# Designing a minibinder against pantothenate synthetase

The target is bacterial pantothenate synthetase.

Target sequence: MEIINKIADMQMLSSKLRKQGKTIACVPTMGYLHSGHISLLKKAKELADVAIVTLFVNPTQFGPSEDYDRYPRDFDRDRELCFKNGCDYLFNPEVEEMYPDGFSSTIKIGVVTEKFEGVHRPGHFDGVATVVAKLFNATLPDFAIFGQKDYQQTLLIKKLVKDLNFPIQIIVASTIREADGLALSSRNIYLSPQERQKAAIIPKSLQKTIEAIKNGEKNRNKLNEILRNSLKQVPDIKIDYAEVVEAETLKEYSEFTSKMQVVILVALYLGRTRLIDNEIVEIP

Starting binder: MKLTDEQKEAAYEKGGEAVDIMAAAGGQPMTEQDREIYDTYKNQAFELAKEDPEFLAHLKKIFND

Backbone model:
Amino acid sequence: MEIINKIADMQMLSSKLRKQGKTIACVPTMGYLHSGHISLLKKAKELADVAIVTLFVNPTQFGPSEDYDRYPRDFDRDRELCFKNGCDYLFNPEVEEMYPDGFSSTIKIGVVTEKFEGVHRPGHFDGVATVVAKLFNATLPDFAIFGQKDYQQTLLIKKLVKDLNFPIQIIVASTIREADGLALSSRNIYLSPQERQKAAIIPKSLQKTIEAIKNGEKNRNKLNEILRNSLKQVPDIKIDYAEVVEAETLKEYSEFTSKMQVVILVALYLGRTRLIDNEIVEIP
Amino acid sequence: MKLTDEQKEAAYEKGGEAVDIMAAAGGQPMTEQDREIYDTYKNQAFELAKEDPEFLAHLKKIFND
Repeated sequence: MEIINKIADMQMLSSKLRKQGKTIACVPTMGYLHSGHISLLKKAKELADVAIVTLFVNPTQFGPSEDYDRYPRDFDRDRELCFKNGCDYLFNPEVEEMYPDGFSSTIKIGVVTEKFEGVHRPGHFDGVATVVAKLFNATLPDFAIFGQKDYQQTLLIKKLVKDLNFPIQIIVASTIREADGLALSSRNIYLSPQERQKAAIIPKSLQKTIEAIKNGEKNRNKLNEILRNSLKQVPDIKIDYAEVVEAETLKEYSEFTSKMQVVILVALYLGRTRLIDNEIVEIP
Repeated sequence: MKLTDEQKEAAYEKGGEAVDIMAAAGGQPMTEQDREIYDTYKNQAFELAKEDPEFLAHLKKIFND
């Protein structure tokens, strides 16, 4: 495994590999690797001849806060994990390499970033879009592997690739779920035992809405009512949003058409814990 | 005492839960609730490391504790 610190060196290496007929998969990370990141690296090795992991804590995704400086970092362990798990190249640029003095560009992806989670996190998606575009232009991959922690973040990346004509296939790892269907999340530790049992209403409500779609319901307002009424069977829930929208654009069609992909999006509070989930389904 | 590699990895996995909360803050300071979740996972990582003082000291340095 080789470590690359400079954009120009990474570009030269990737260009050479492509001229040799090799395919490249990229796994962008902010470091402090764990089993979740290693699963993405293993997927990259299955898909491509060469796996590149990027280690870069992106300062533009952090507001003016101490959290960027306090972000846990263990480069020696991250390097060892990458080596042991078949990473071919580790791209680890300094901040000044990615954002040199005089850097003044920002990539904005509209529409898919302006609703739902995007309302709560102004400027975040611009930082993500910009750094991901730069990492793609440094590593020149055929595939990029992402975890599905935030549906809108995956849409942002797919929209970036589509609108700016990156020749890259975005692979999104499926949501990991507990036995009752609850999406795995670090926030689940805050649920009391009673709240943890009540949280099962989220996957149940997603499935109820999927069944209505499969049985021929195409009216968005009726689907939203089915979803929300199912969630409200737990009276302690405070719904932030619960909506069915077109999957790629988040458009709120009054009626969906056959073969359209839709996403069921949920964000809610159960006690003081905010939970999010989604499911994609095709209109029959 | 020295922990096995598997025991050290279990502690790192708990630390990963904390790091994931910080990463998900999305350009904003962690909320009070997110800081509580972060501290809970961080302290669980330290508890798993407590029998190996050198490893515990390493984790505390990484988490600025």

Every structure and outcome here is a computational prediction, with no assay behind it.

## D20->Y

Does D20->Y leave binding intact?

No, it is predicted to impair binding severely. In the binder's first helix, D20 forms a salt bridge with target K149 and hydrogen-bonds to target H34 while resting against it. With tyrosine, the binder cannot be placed reliably. Lost charge and added bulk are both plausible causes. The starting design remains the incumbent, the best so far.

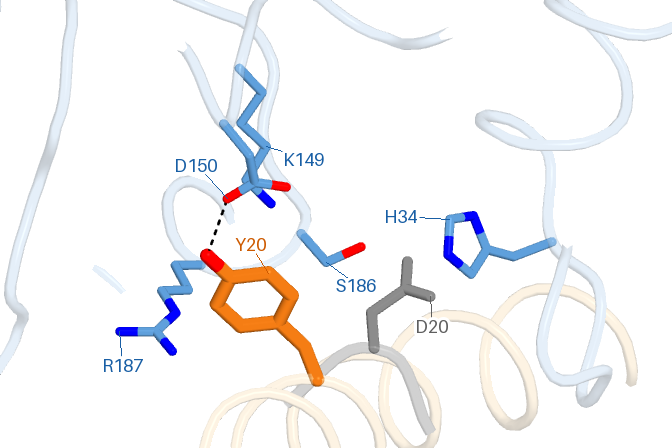
D20->Y, with the old side chain in gray, the new one in orange and target residues, including H34 and K149, in blue. These views use one predicted model apiece and draw its polar contacts as dashes; the description keeps to bonds found in a majority of the models.

## I37->V

If I37->V is made, would you call the result a stronger or weaker binder?

Neither; it is predicted to be comparable, and the incumbent stays. In the second helix, I37 lies against target R187 and Y190, with a backbone hydrogen bond to the latter. Valine lacks that bond but touches target S186, I189 and Y190. The smaller hydrophobic side chain apparently finds an equivalent fit.

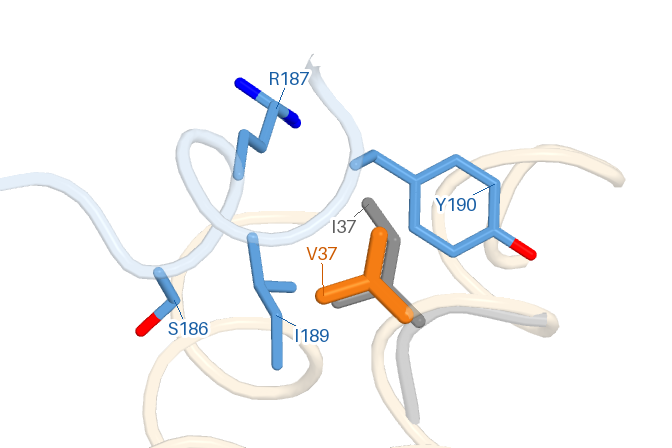
I37->V beside target S186, R187, I189 and Y190.

## I62->Q

What is the verdict on I62->Q?

Highly detrimental, by prediction, so it is dropped. In the third helix, I62 nestles against target Y32, P72 and D74. Glutamine hydrogen-bonds to Y32 and D74 but leaves P72, and binder Y12, G26 and N64 lose hydrogen bonds elsewhere. The new polar bonds seem a poor substitute for a nonpolar fit against the tyrosine and proline rings.

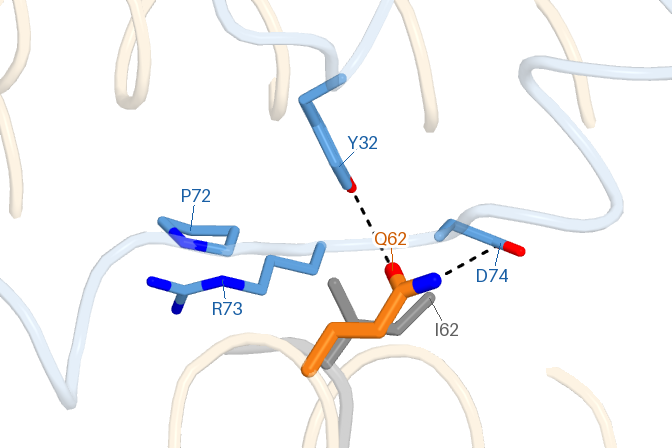
I62->Q with target Y32, P72, R73 and D74.

## E13->V

Can you tell whether binding gets worse or better with E13->V?

Much worse, the prediction says. In the first helix, E13 sits against target H34 and S35 and hydrogen-bonds to the serine's side chain and backbone. The valine variant yields no trustworthy complex. Its side chain cannot make those bonds, and its branching may also suit the helix poorly. The incumbent keeps E13.

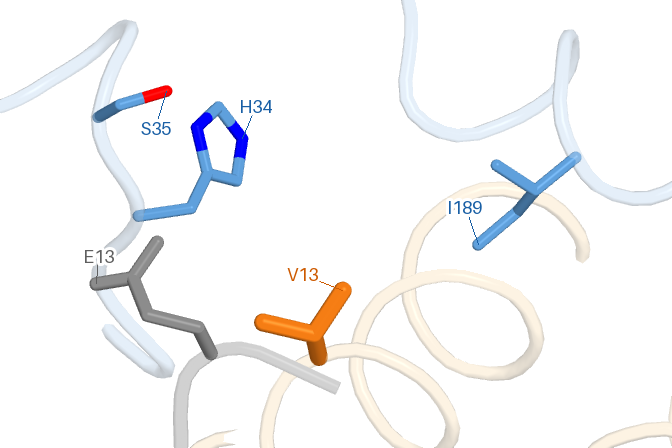
E13->V near target H34, S35 and I189.

## F63->R

In which direction does F63->R shift affinity for the target?

Downward; predicted affinity drops sharply. In the third helix, F63 leans on target Y32 and P72, whereas arginine leaves the binder without a dependable placement. A flexible, charged side chain probably cannot stand in for an aromatic ring on this nonpolar patch. The incumbent is unchanged.

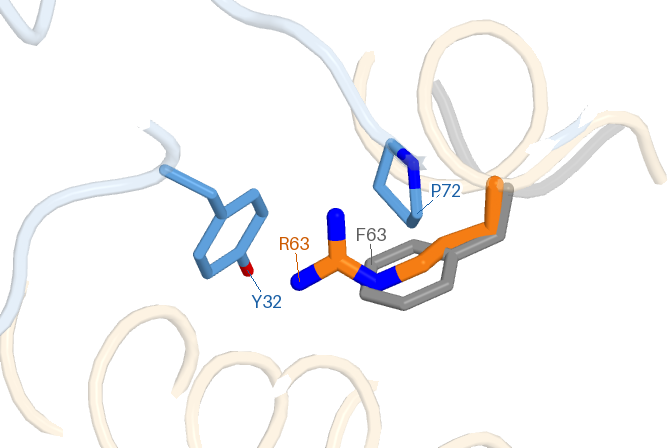
F63->R, with the variant laid onto the earlier design's pose, beside target Y32 and P72.

## Q33->E

Does binding remain intact after Q33->E?

No, modelled binding weakens, and the replacement is discarded. In the second helix, Q33 touches target Y190 and R272 and hydrogen-bonds to the R272 backbone. Glutamate retains only Y190. An acid near arginine may look attractive, but glutamine's amide can donate a hydrogen bond to a backbone carbonyl and a carboxylate cannot, which may explain the loss.

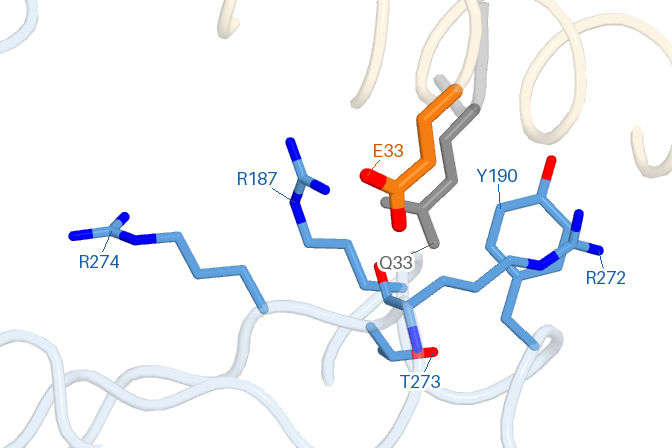
Q33->E among target R187, Y190, R272, T273 and R274.

## I62->V

Would you expect a stronger or weaker binder from I62->V?

Stronger, as computed, and this becomes the incumbent. Valine preserves isoleucine's contacts from the third helix to target Y32, P72 and D74, while binder D20 stops packing against target H34. These contacts do not explain the gain. Set beside the glutamine round, the result suggests that this position suits a compact, nonpolar side chain.

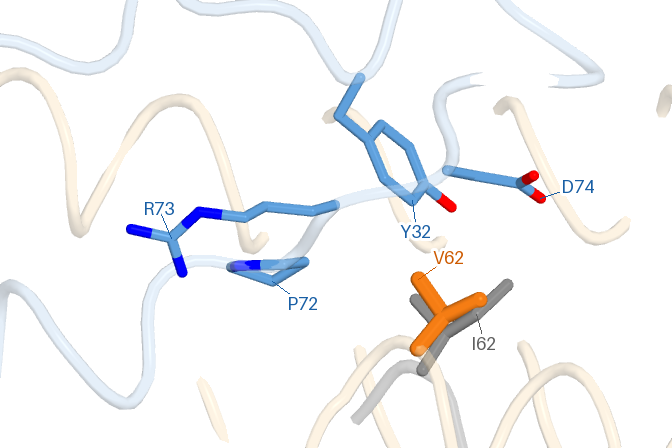
I62->V against target Y32, P72, R73 and D74.

## E13->A

And the verdict on E13->A?

Detrimental to predicted binding, so the I62->V incumbent stands. Alanine gives up this first-helix position's hydrogen bonds to target S35 and makes no lasting contact. Binder M22 picks up target F62, but binder Y12 loses its packing against target Y32, and binder N64 its hydrogen bond to target R70. Since valine also fares badly here, glutamate's polar contacts probably matter; alanine's milder setback may reflect its ease in helices.

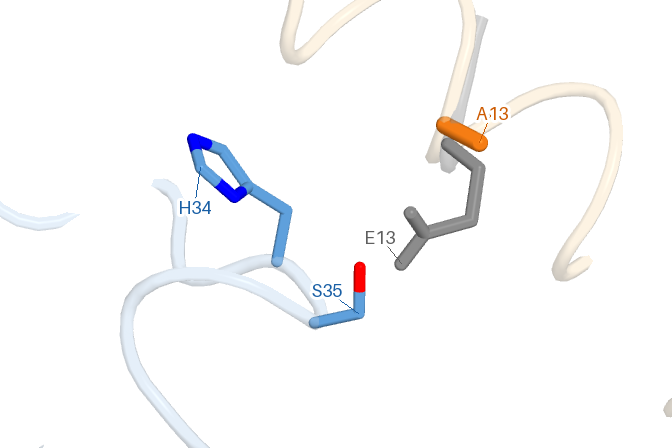
E13->A next to target H34 and S35.

## P29->H

Does binding get worse or better with the P29->H variant?

Better, according to the prediction, and P29->H joins I62->V in the incumbent. In the loop after the first helix, P29 touches target P64. Histidine instead settles against target R121, P122 and H124 and hydrogen-bonds to the P122 backbone, a bond that proline's side chain cannot offer.

Nearby, binder Q28 gains contact with target F62 and G63, while binder G27 loses its backbone bond to target Q61. Binder D20 again rests on target H34. The benefit may come from both the polar ring and a rearranged loop.

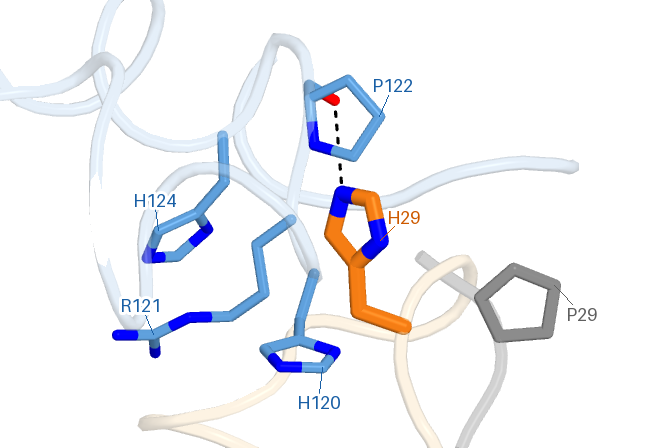
P29->H, with the old binder laid onto the new pose, beside target H120, R121, P122 and H124.

## H58->Y

Which way does H58->Y move affinity?

Downward; affinity is expected to fall, so the incumbent retains H58. This third-helix histidine hydrogen-bonds to target D74. Tyrosine does too, and also presses against it, but binder E9 loses its salt bridge to target R77 and binder Q33 its packing against target R272. The larger ring perhaps nudges the binder out of position.

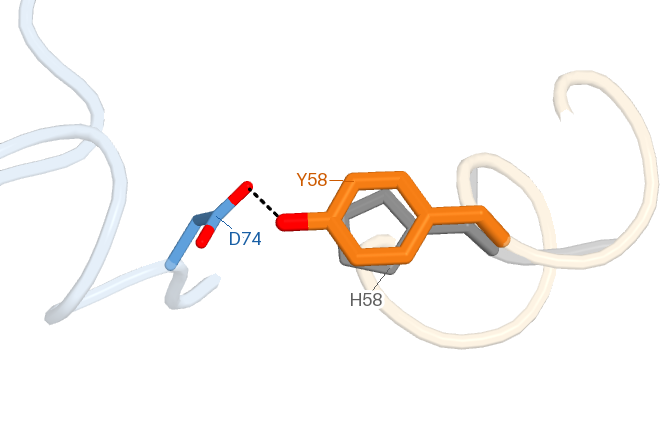
H58->Y with target D74.

## Y41->D

Does Y41->D leave binding intact?

No, computed binding suffers greatly. In the second helix, Y41 covers target S186 and I189 and hydrogen-bonds to the S186 backbone. With aspartate, no credible arrangement of the complex emerges. The short acid presumably lacks both the reach and the nonpolar surface needed here. The incumbent holds.

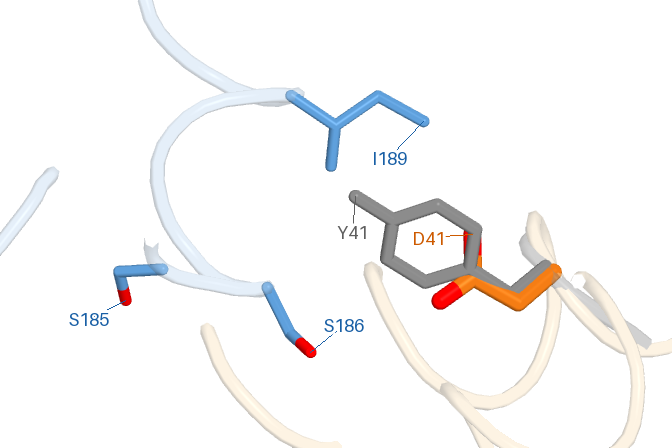
Y41->D, with the variant laid onto the earlier design's pose, near target S185, S186 and I189.

## D34->W

If D34->W is made, is the result a stronger or weaker binder?

Far weaker, by prediction, so it is not kept. From the second helix, D34 forms a salt bridge with target R187. With tryptophan, the binder's placement becomes uncertain. The charge pair is probably important, although this round cannot separate its loss from the arrival of a bulky ring.

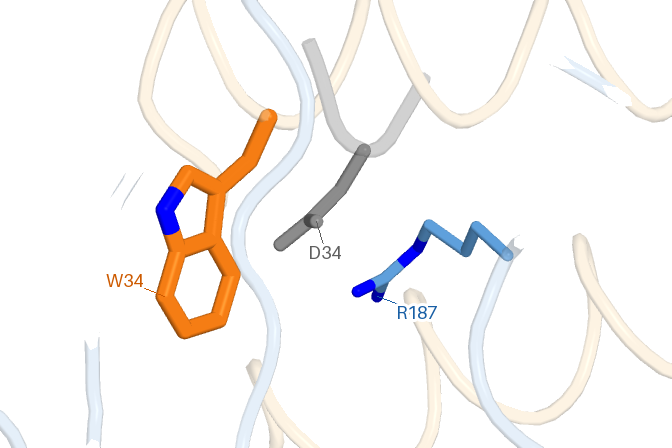
D34->W beside target R187.

## Q44->V

What is the verdict on Q44->V?

Detrimental, as modelled, and the incumbent stays. In the second helix, Q44 only grazes target I189, and valine has no consistent partner. Elsewhere, packing is lost between binder H29 and target H124, and between binder Q33 and target R272. The harm may be indirect, since valine branches close to the backbone and could disturb the helix.

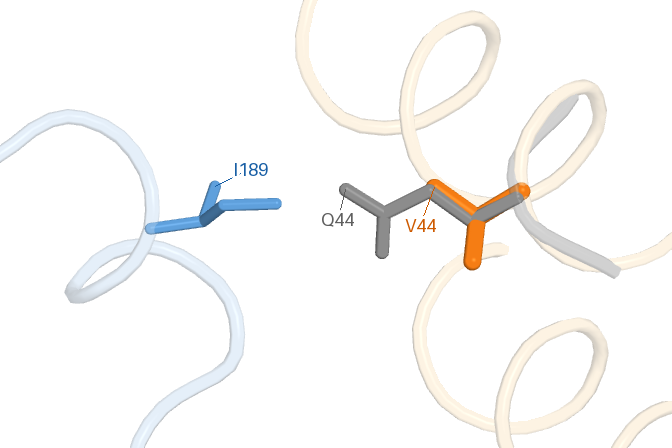
Q44->V near target I189.

## Q44->M

Can you tell whether Q44->M makes binding worse or better?

Most likely neither; predicted binding is about the same, and the incumbent keeps Q44. Methionine turns glutamine's faint brush with target I189 into real packing, and binder T40 gains a hydrogen bond to target Y190, without an overall benefit. This second-helix position seems to tolerate long, flexible side chains better than valine.

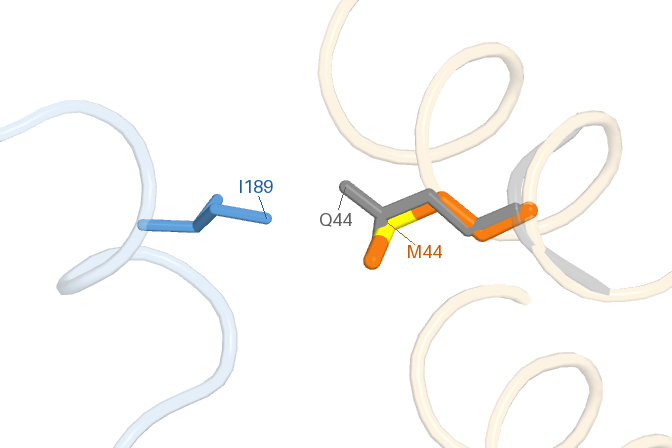
Q44->M near target I189.

## The final design

Which design comes out best?

The one carrying I62->V + P29->H, which is predicted to bind far better than the start.

Final sequence: MKLTDEQKEAAYEKGGEAVDIMAAAGGQHMTEQDREIYDTYKNQAFELAKEDPEFLAHLKKVFND

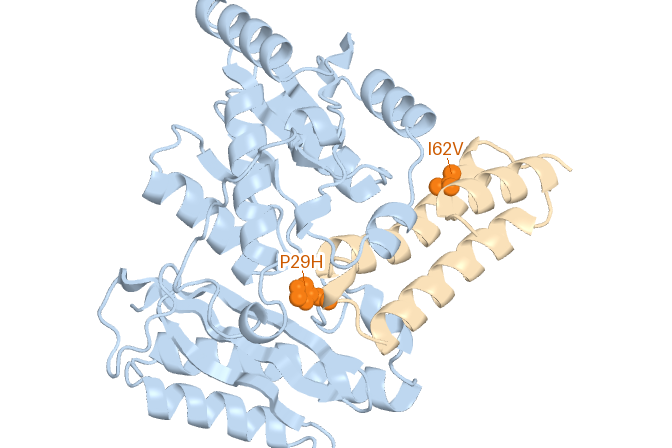
The whole final complex, with the target in pale blue, the binder in pale orange and the side chains from I62->V + P29->H as orange spheres.

## What does this target want from a binder?

The predictions favor nonpolar side chains against target Y32 and P72, with compact valine at binder position 62 and aromatic F63. They also favor binder Y41 against target S186 and I189, either isoleucine or valine at binder position 37, and a loop histidine at 29 reaching target R121, P122 and H124.

Among polar contacts, they favor keeping the binder's acids: E13 for target S35, D20 for target H34 and K149, and D34 for target R187. Binder Q33 suits the backbone of target R272, and binder H58 suits target D74.

In the binder, the predictions argue against trading those acids for nonpolar or aromatic residues, putting charge at 33, 41 or 63, or introducing glutamine at 62, tyrosine at 58 or valine at 44. Extra local contacts need not improve predicted binding, so each replacement is best judged across the whole interface.